Target, the sulfurtransferase TusB: MMNKSLYLLQSSFSATPAALEKLAQVYGPEDSVVLMGESVLQFQQPFLQRLDRIYVLDTDAEILAGQTSEHMQIISYAEFADLCLNYSRCIRLN

Starting nanobody (VHH): ELQLVESGGGLVQAGGSLTVSCAASGFLVSDNNMGWSRQAPGKERELVAGIFLGALKGYADTVKGRFTISRDNAKNTLYLQMNSLKPEDTAMYYCARFGDDGDETIFEGDYWGQGTQVTVSG

The predicted pose of the binder on its target:
Amino acid sequence: MMNKSLYLLQSSFSATPAALEKLAQVYGPEDSVVLMGESVLQFQQPFLQRLDRIYVLDTDAEILAGQTSEHMQIISYAEFADLCLNYSRCIRLN
Amino acid sequence: ELQLVESGGGLVQAGGSLTVSCAASGFLVSDNNMGWSRQAPGKERELVAGIFLGALKGYADTVKGRFTISRDNAKNTLYLQMNSLKPEDTAMYYCARFGDDGDETIFEGDYWGQGTQVTVSG
């Protein structure tokens, strides 16, 4: 029943577009992505804009200085731990 | 050799409480991401709760507020305290060590025990 991946994307600002290209090649309809670190600054990249929802940790959201989008869900570490249990695996991308 | 042994299951009335235990040997529960899953008759195994490094705890929506995962590092034992039990909580409960190679964490577990049956009547 569950073959869903939670992708954790944490790359430098300049490396994030390439990481998103890799993600787009493997990303399935039941998968989700959490943006971390400097990758959060790339939340408007076209691939991410096509998703129904993207996740950002509340501690990382501070660097956005109030910039958000309707499909961005800001989550705490506790909510992140709960979120992980909806997936069969959690995969770190560079 | 790695072993996980669950115990503490049984028959309980709806609304009751029960704690299941998982004794680990061959590795330290404190050094690993650990969790509980369950499998009801005719259903696929589902994750119920996880305890992660740094003592971060996560719960499935179906059990939040009712179940508590914990560990006793001195006894190398993982616990799941289940309160306000419902008939739909009836399942075989499995303790698991989640696999982790640095790039990927697999929540189906690289080791799990034989399970302990919890049956909720009413």
């Amino acid at each position: 029943m569950m073959n869903k991946s939670l992708y954790l994307l944490q790359s430098s600002f300049s490396a994030t577009p390439a990481a998103l290209e890799k993600l787009a090649q493997v990303y399935g309809p039941e998968d989700s992505v959490v943006l971390m670190g400097e990758s959060v600054l790339q939340f408007q990249q076209p691939f991410l804009q096509r998703l129904d929802r993207i996740y950002v940790l509340d501690t990382d959201a501070e660097i956005l200085a109030g910039q958000t989008s309707e499909h961005m869900q800001i989550i705490s570490y506790a909510e992140f731990a709960d979120l992980c249990l909806n997936y069969s695996r959690c995969i770190r991308l560079n | 050799e790695l072993q996980l042994v669950e115990s503490g299951g049984g028959l309980v009335q709806a609304g009751g409480s029960l704690t299941v235990s998982c004794a680990a040997s061959g590795f330290l529960v404190s050094d690993n991401n650990m969790g509980w899953s369950r499998q009801a008759p005719g259903k696929e195994r589902e994750l119920v709760a996880g305890i992660f490094l740094g003592a971060l705890k996560g719960y499935a929506d179906t059990v939040k507020g009712r179940f508590t995962i914990s560990r006793d590092n001195a006894k190398n034992t993982l616990y799941l305290q289940m309160n306000s039990l419902k008939p739909e909580d009836t399942a075989m409960y499995y303790c698991a060590r989640f696999g982790d190679d640095g790039d990927e964490t697999i929540f189906e577990g690289d080791y799990w025990g034989q399970g302990t049956q919890v049956t909720v009547s009413g």

The site on TusB comprised a helix running from Y77 to L85, a loop containing Y87 and S88, a strand from R89 to R92, and the nearby N-terminus. In the starting complex, the binder's CDR2 and framework residues L47 and K64 faced the helix, while CDR3 lay along the loop and strand. Residues are numbered sequentially along each chain, without an antibody numbering scheme. All structures were modeled, and the effects on binding are computed estimates that have not been tested experimentally.

Round 1 made the edit F52I in CDR2, where the phenylalanine had rested against A81 of the target helix. The edit was predicted to improve binding and was carried forward. I52 contacted target C84, binder L53 and L56 both reached target F80, and binder F107 gained target L85, although framework E44 lost its contacts with target M1. The smaller side chain probably let its neighbors settle closer to the helix.

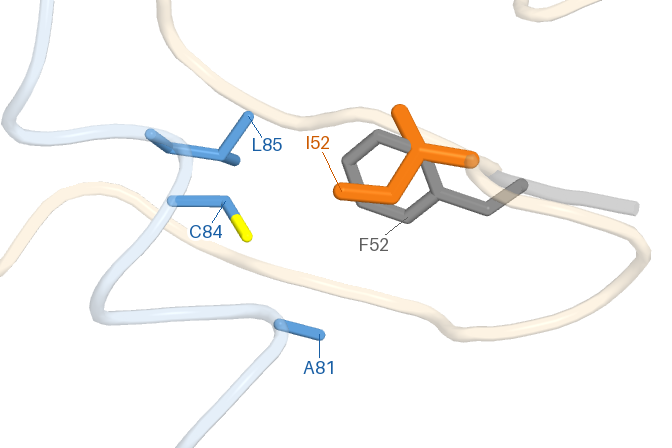
F52I beside target A81, C84 and L85, with the old side chain in gray, the new one in orange and target residues in blue. In every panel, a dashed line is a polar contact in that particular model; the discussion ignores those that don't recur across predictions.

Round 2 tested G58K at a CDR2 glycine that only grazed target A81, D82 and L85. The variant ranked far lower than the best design so far and was dropped. It could not be placed reliably on the target, plausibly because the backbone here ran too close to the helix to leave room for lysine.

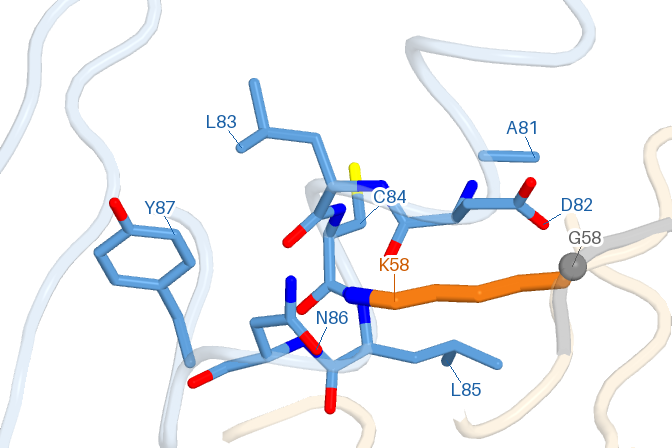
G58K laid onto the earlier design's pose, with target residues A81 to Y87.

In round 3, G102R replaced a CDR3 glycine in marginal contact with target R92. The edit was expected to reduce affinity and was not kept. The arginine found no consistent partner on the target, and its positive charge may have been unfavorable near that of R92.

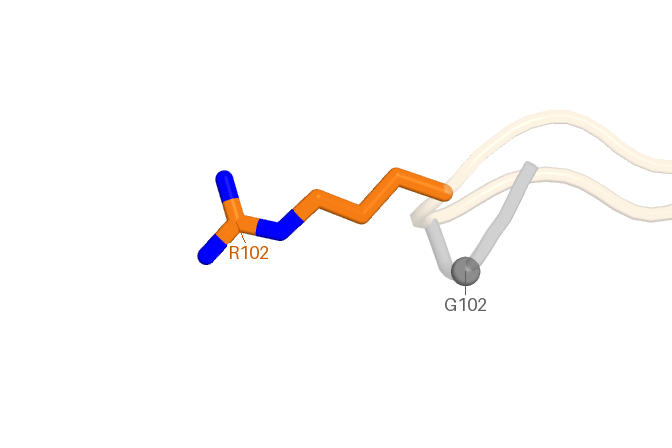
G102R, with no target residue close enough to be drawn.

Round 4 introduced F107E in CDR3. The phenylalanine had lain against target C84, L85, R89 and C90, with its backbone hydrogen-bonded to that of target S88. The variant was a much poorer predicted binder and was set aside. No dependable binding pose emerged. The likely cause was the exchange of a nonpolar ring, lodged between helix and strand, for a carboxylate that is costly to remove from water.

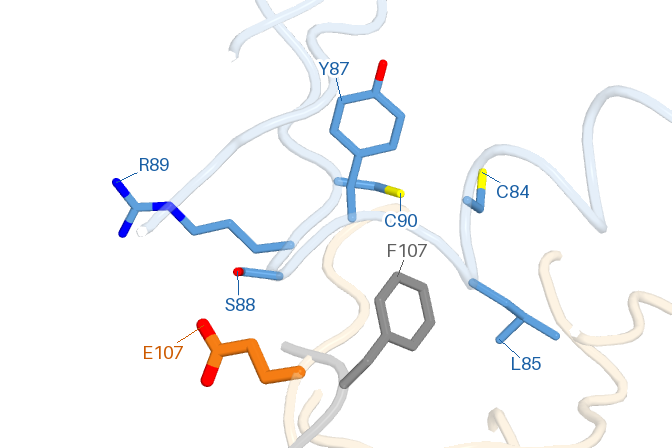
F107E with target C84, L85, S88, R89 and C90.

Round 5 examined L53F, at a CDR2 leucine that touched target F80. This edit was predicted to stabilize the complex, making F52I/L53F the best design so far. F53 kept the contact with F80 and also reached target C90. The larger, flat ring appeared to span the nonpolar surface from helix to strand more fully than leucine had.

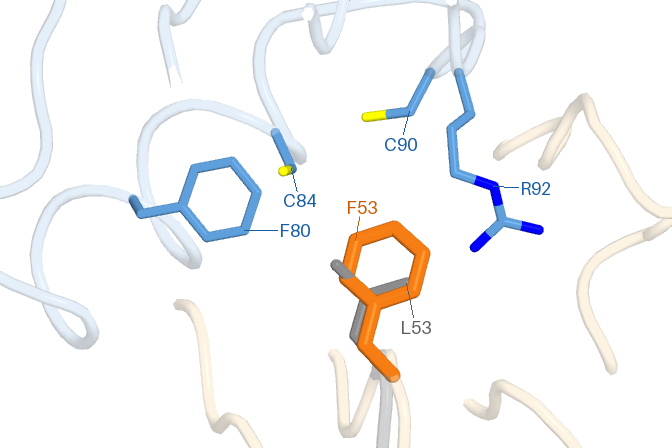
L53F with target F80, C84, C90 and R92.

In round 6, Y59V altered a CDR2 residue whose backbone formed a hydrogen bond with target D82. Predicted binding was essentially unchanged, and tyrosine was retained. Valine made the same bond, though binder I52 lost a contact it had by then acquired with target A81. Because the bond came from the main chain, the aromatic ring was apparently dispensable.

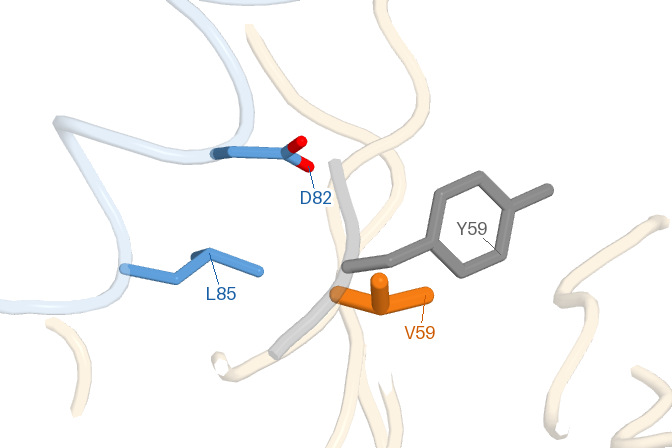
Y59V with target D82 and L85.

Round 7 applied F53I to the CDR2 ring that bridged target F80 and C90. The variant ranked lower, so F53 stayed. Isoleucine touched F80 but fell short of C90, as leucine had. The agreement between these aliphatic residues suggested that the position depended on the reach of the ring as well as on hydrophobicity.

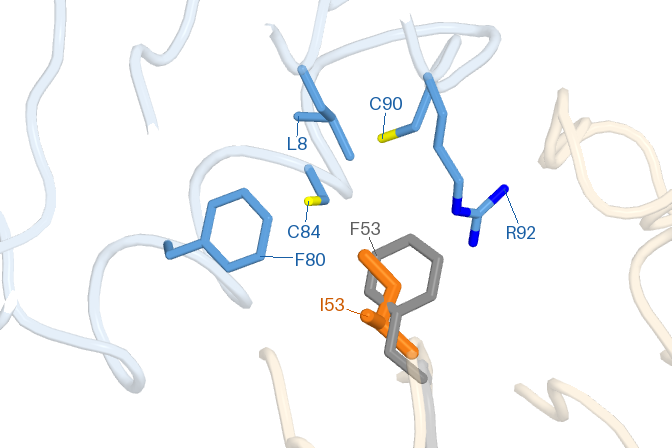
F53I with target L8, F80, C84, C90 and R92.

Round 8 tested G58K on the F52I/L53F background, in which the glycine still skimmed target A81, D82 and L85. The edit was predicted to impair binding severely and was discarded. Again the binder had no reliable pose. Any attraction between lysine and the acidic D82 seemed unable to make up for crowding against the helix.

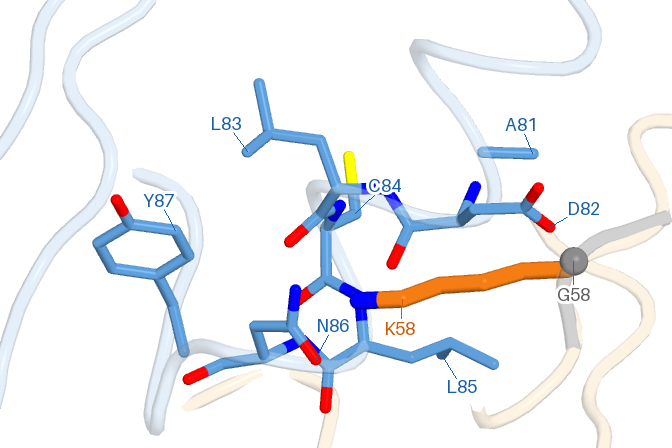
G58K superimposed on the earlier design's pose, with target residues A81 to Y87.

Round 9 made the edit G102Q in CDR3, where the glycine backbone now formed a hydrogen bond with target R92. The variant ranked about level with the best design so far and was not adopted. Glutamine only brushed R92. Its tolerance suggested that there was room for a side chain here, and that arginine had been disfavored mainly for its charge.

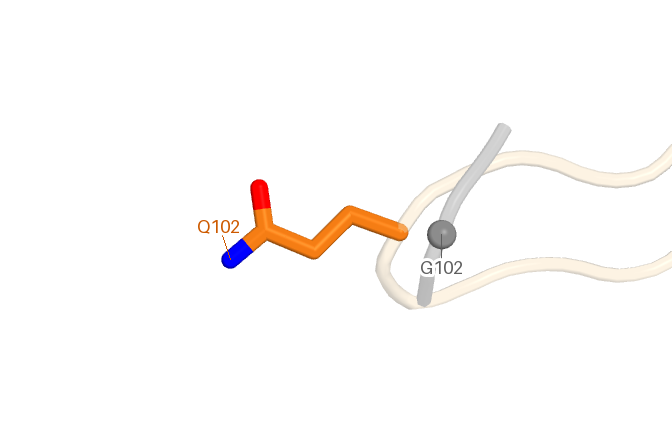
G102Q, with no target residue near enough to be shown.

In round 10, L56W enlarged a CDR2 leucine that sat against target Y77 and F80. The edit was expected to reduce affinity sharply, and leucine was kept. Tryptophan retained Y77 but lost F80. Although it offered more nonpolar surface, the rigid indole probably could not fit against both target rings as leucine did.

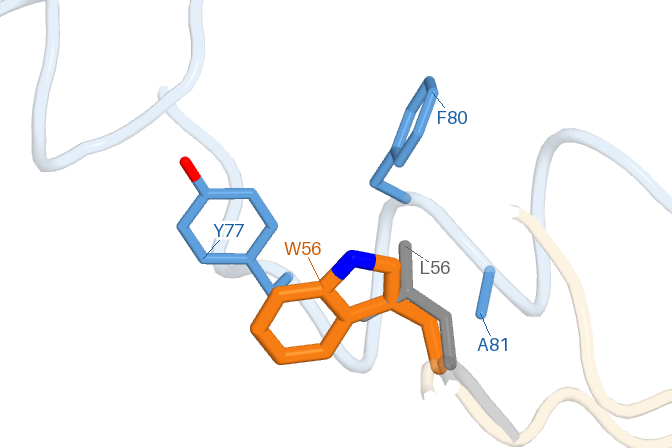
L56W with target Y77, F80 and A81.

Round 11 tested F107L at the CDR3 residue that contacted target C84, L85, S88, R89 and C90 and shared a backbone hydrogen bond with S88. The variant was a poorer predicted binder and was not carried forward. Leucine held only C84, and the surrounding interface rearranged. Binder F53 lost target C90, binder L56 lost target F80, and the backbone bond to target R92 passed from binder D103 to E104. New hydrogen bonds from the backbones of binder Y59 and D61 to target N86 evidently did not compensate. Together with F107E, this implied that the position needed a side chain both large and nonpolar.

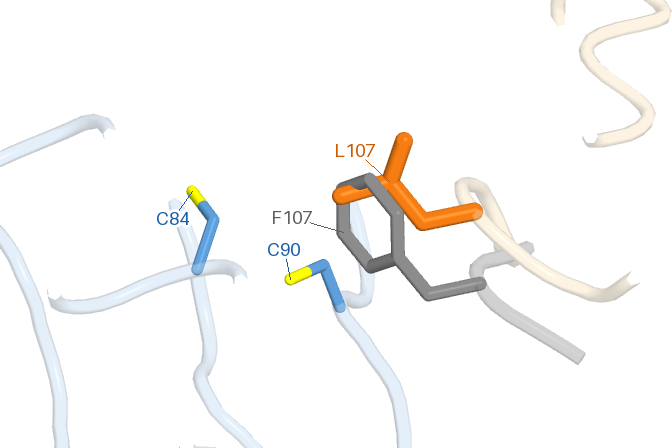
F107L with target C84 and C90, the old binder laid onto the new pose.

Round 12 introduced L56V, shortening the CDR2 side chain that met target Y77 and F80. The edit was predicted to destabilize the complex markedly and was rejected. Valine touched target Y77 and A81 but not F80. A larger and a smaller residue had thus lost the same contact, which pointed to the length and shape of leucine as the relevant features.

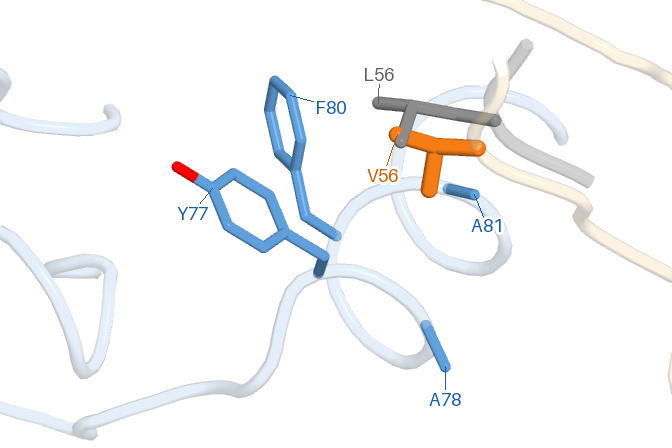
L56V with target Y77, A78, F80 and A81.

In round 13, K57R exchanged a CDR2 lysine that made only glancing contact with target A78, A81 and D82. Expected affinity hardly moved, and lysine remained. Arginine was similarly loose beside A81 and D82, while binder I52 lost its contact with target A81. Neither basic side chain appeared to contribute much to the interface.

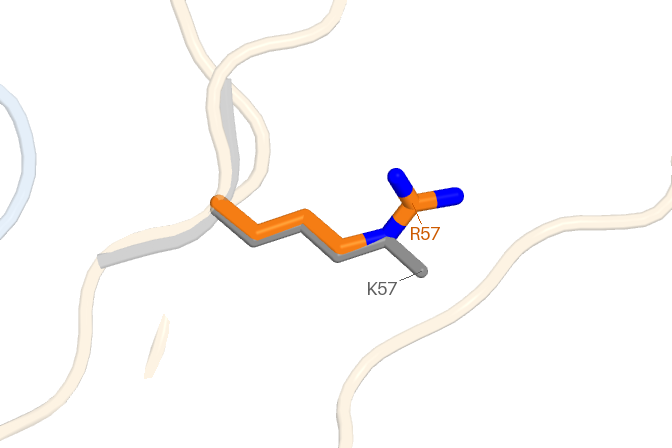
K57R, with no target residue close enough to be drawn.

Round 14 placed a branched, nonpolar residue in CDR2 through G58I, where glycine lightly touched target A81, D82 and L85. The variant ranked far lower and was dropped. As with lysine, no trustworthy pose was obtained. Since isoleucine is uncharged and might otherwise have suited A81 and L85, lack of space was the simplest shared explanation.

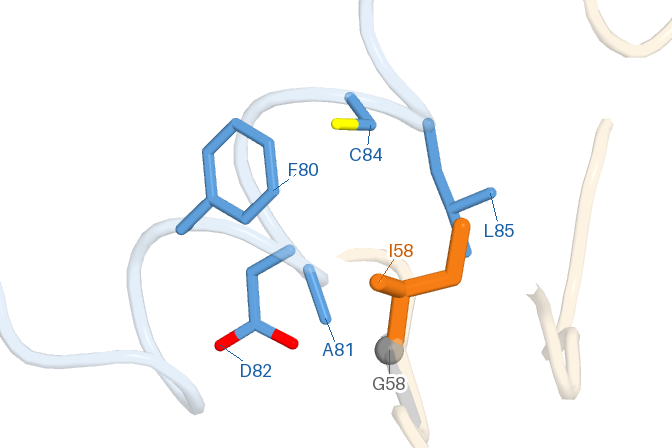
G58I laid onto the earlier design's pose, with target F80, A81, D82, C84 and L85.

Round 15 reversed a charge in CDR3 with E108R, at a glutamate that had no persistent contact with the target. The edit was predicted to have little effect on binding and was not retained. Arginine came just within reach of target N3 and S88, and binder D100 gained a salt bridge with target R92. The position was probably peripheral enough to accept either charge.

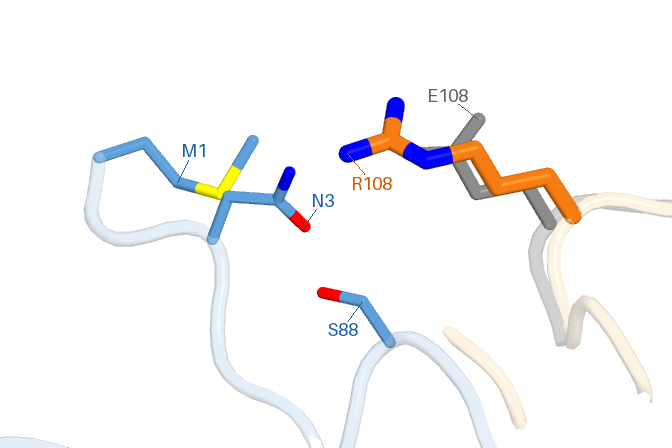
E108R with target M1, N3 and S88.

Round 16 examined I106N, at a CDR3 isoleucine that only skirted target S88 and R89. The edit was expected to enhance affinity, and it joined F52I/L53F in the best design so far. Asparagine made little contact, grazing S88, while binder D100 formed a salt bridge with target R92. A polar residue may have suited this lightly engaged position. However, the same bridge had appeared with E108R to no net benefit, so the contacts did not fully explain the gain.

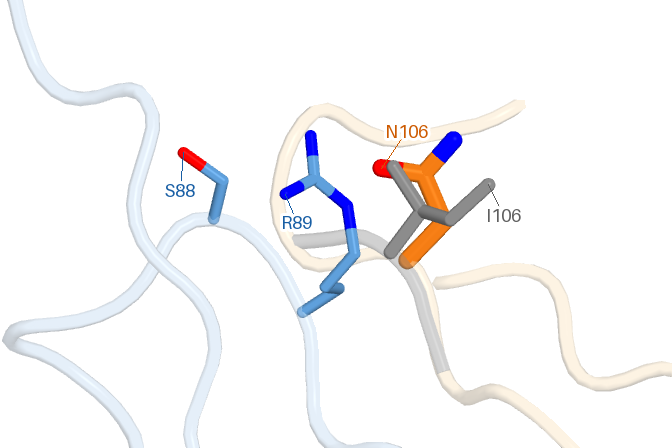
I106N with target S88 and R89.

In round 17, K57R was applied to the F52I/L53F/I106N design, whose CDR2 lysine still lay at the fringe of target A78, A81 and D82. The two designs ranked about equally, and the edit was left out. Arginine again merely brushed A81 and D82, consistent with a conservative exchange at a position that bore little of the interface.

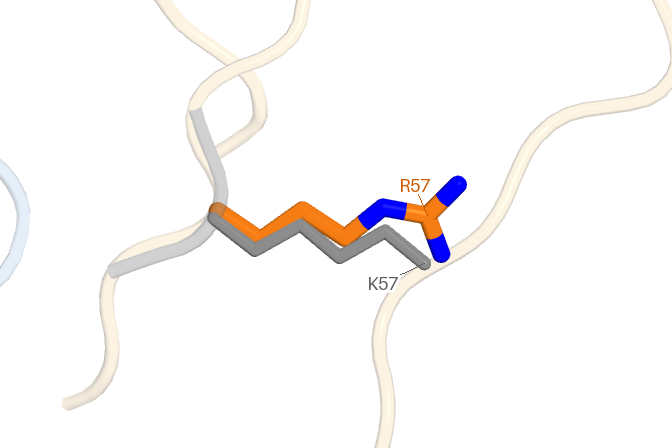
K57R, with no target residue near enough to be shown.

Round 18 tested G58D, putting a short acidic side chain on the CDR2 glycine that bordered target A81, D82 and L85. The edit was predicted to impair binding greatly, so glycine stayed. The complex had no well-defined pose. Repulsion from D82 may have contributed, but the similar results with basic, nonpolar and acidic residues argued chiefly for a steric limit.

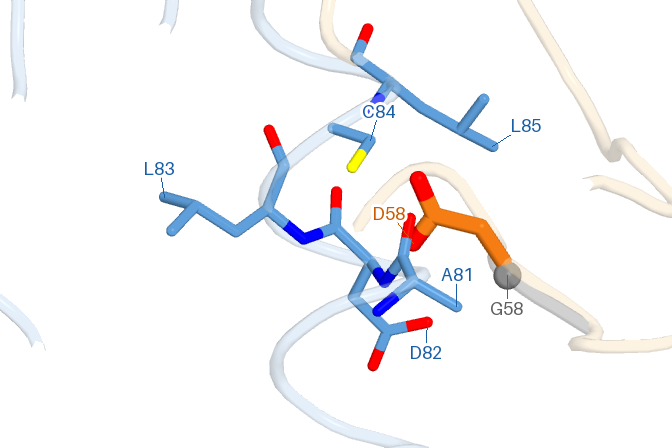
G58D laid onto the earlier design's pose, with target residues A81 to L85.

Round 19 made the edit Y59W at the CDR2 tyrosine whose backbone was hydrogen-bonded to target D82. The variant was a far poorer predicted binder and was not kept. The binder shifted its pose, and W59 lay against target V26, outside the original site, without the bond to D82. Given that valine had been tolerated, the bulkier indole may have been incompatible with the original arrangement.

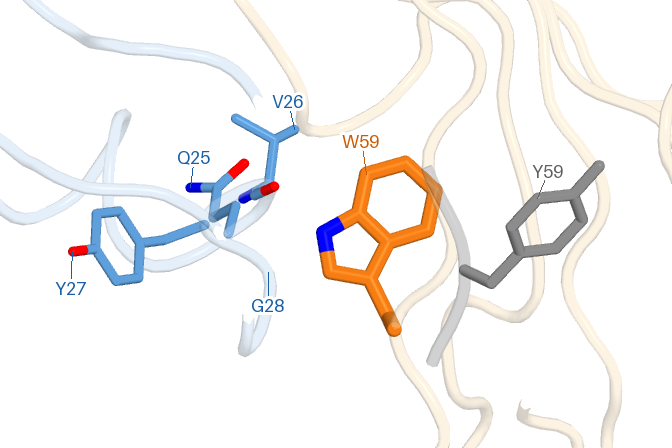
Y59W with target Q25, V26, Y27 and G28, the old binder laid onto the new pose.

The best design overall was F52I/L53F/I106N, which ranked far higher than the starting nanobody and had a confidently predicted interface.

Its sequence: ELQLVESGGGLVQAGGSLTVSCAASGFLVSDNNMGWSRQAPGKERELVAGIIFGALKGYADTVKGRFTISRDNAKNTLYLQMNSLKPEDTAMYYCARFGDDGDETNFEGDYWGQGTQVTVSG

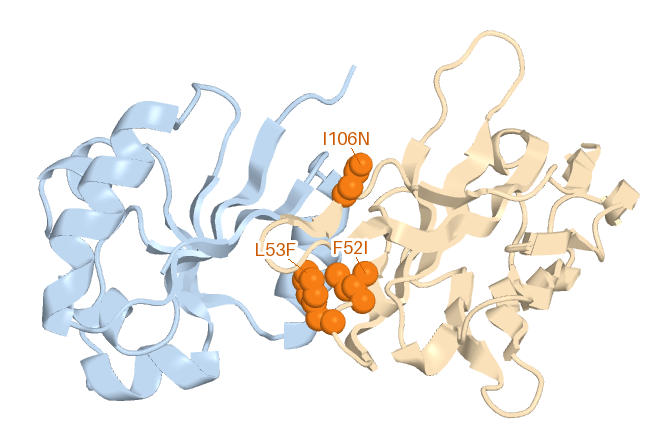
The final complex, with the target in pale blue, the binder in pale orange and the side chains of F52I/L53F/I106N as orange spheres.

Taken together, the predictions favored a binder that covered the nonpolar surface of the TusB helix and adjoining strand with closely fitted side chains. In CDR2, these were a compact isoleucine at 52 against target A81 and C84, an aromatic ring at 53 spanning target F80 and C90, and leucine at 56 against target Y77 and F80. In CDR3, phenylalanine at 107 lay across the junction of helix, loop and strand. Glycine was strongly preferred at binder position 58, next to the helix.

Polar contacts surrounded this core in the model, although most were not probed by edits. The backbones of binder D103, T105 and F107 paired with those of target R92, C90 and S88, and the backbone of binder Y59 bonded to target D82. Binder D100, E104 and K64 formed salt bridges with target R92, R89 and D82, respectively. Asparagine was favored over isoleucine at binder position 106, whereas K57R, Y59V, G102Q and E108R made little difference. The predictions argued against adding a side chain at 58, replacing the rings at 53 or 107, making 56 larger or smaller, and placing tryptophan at 59 or arginine at 102.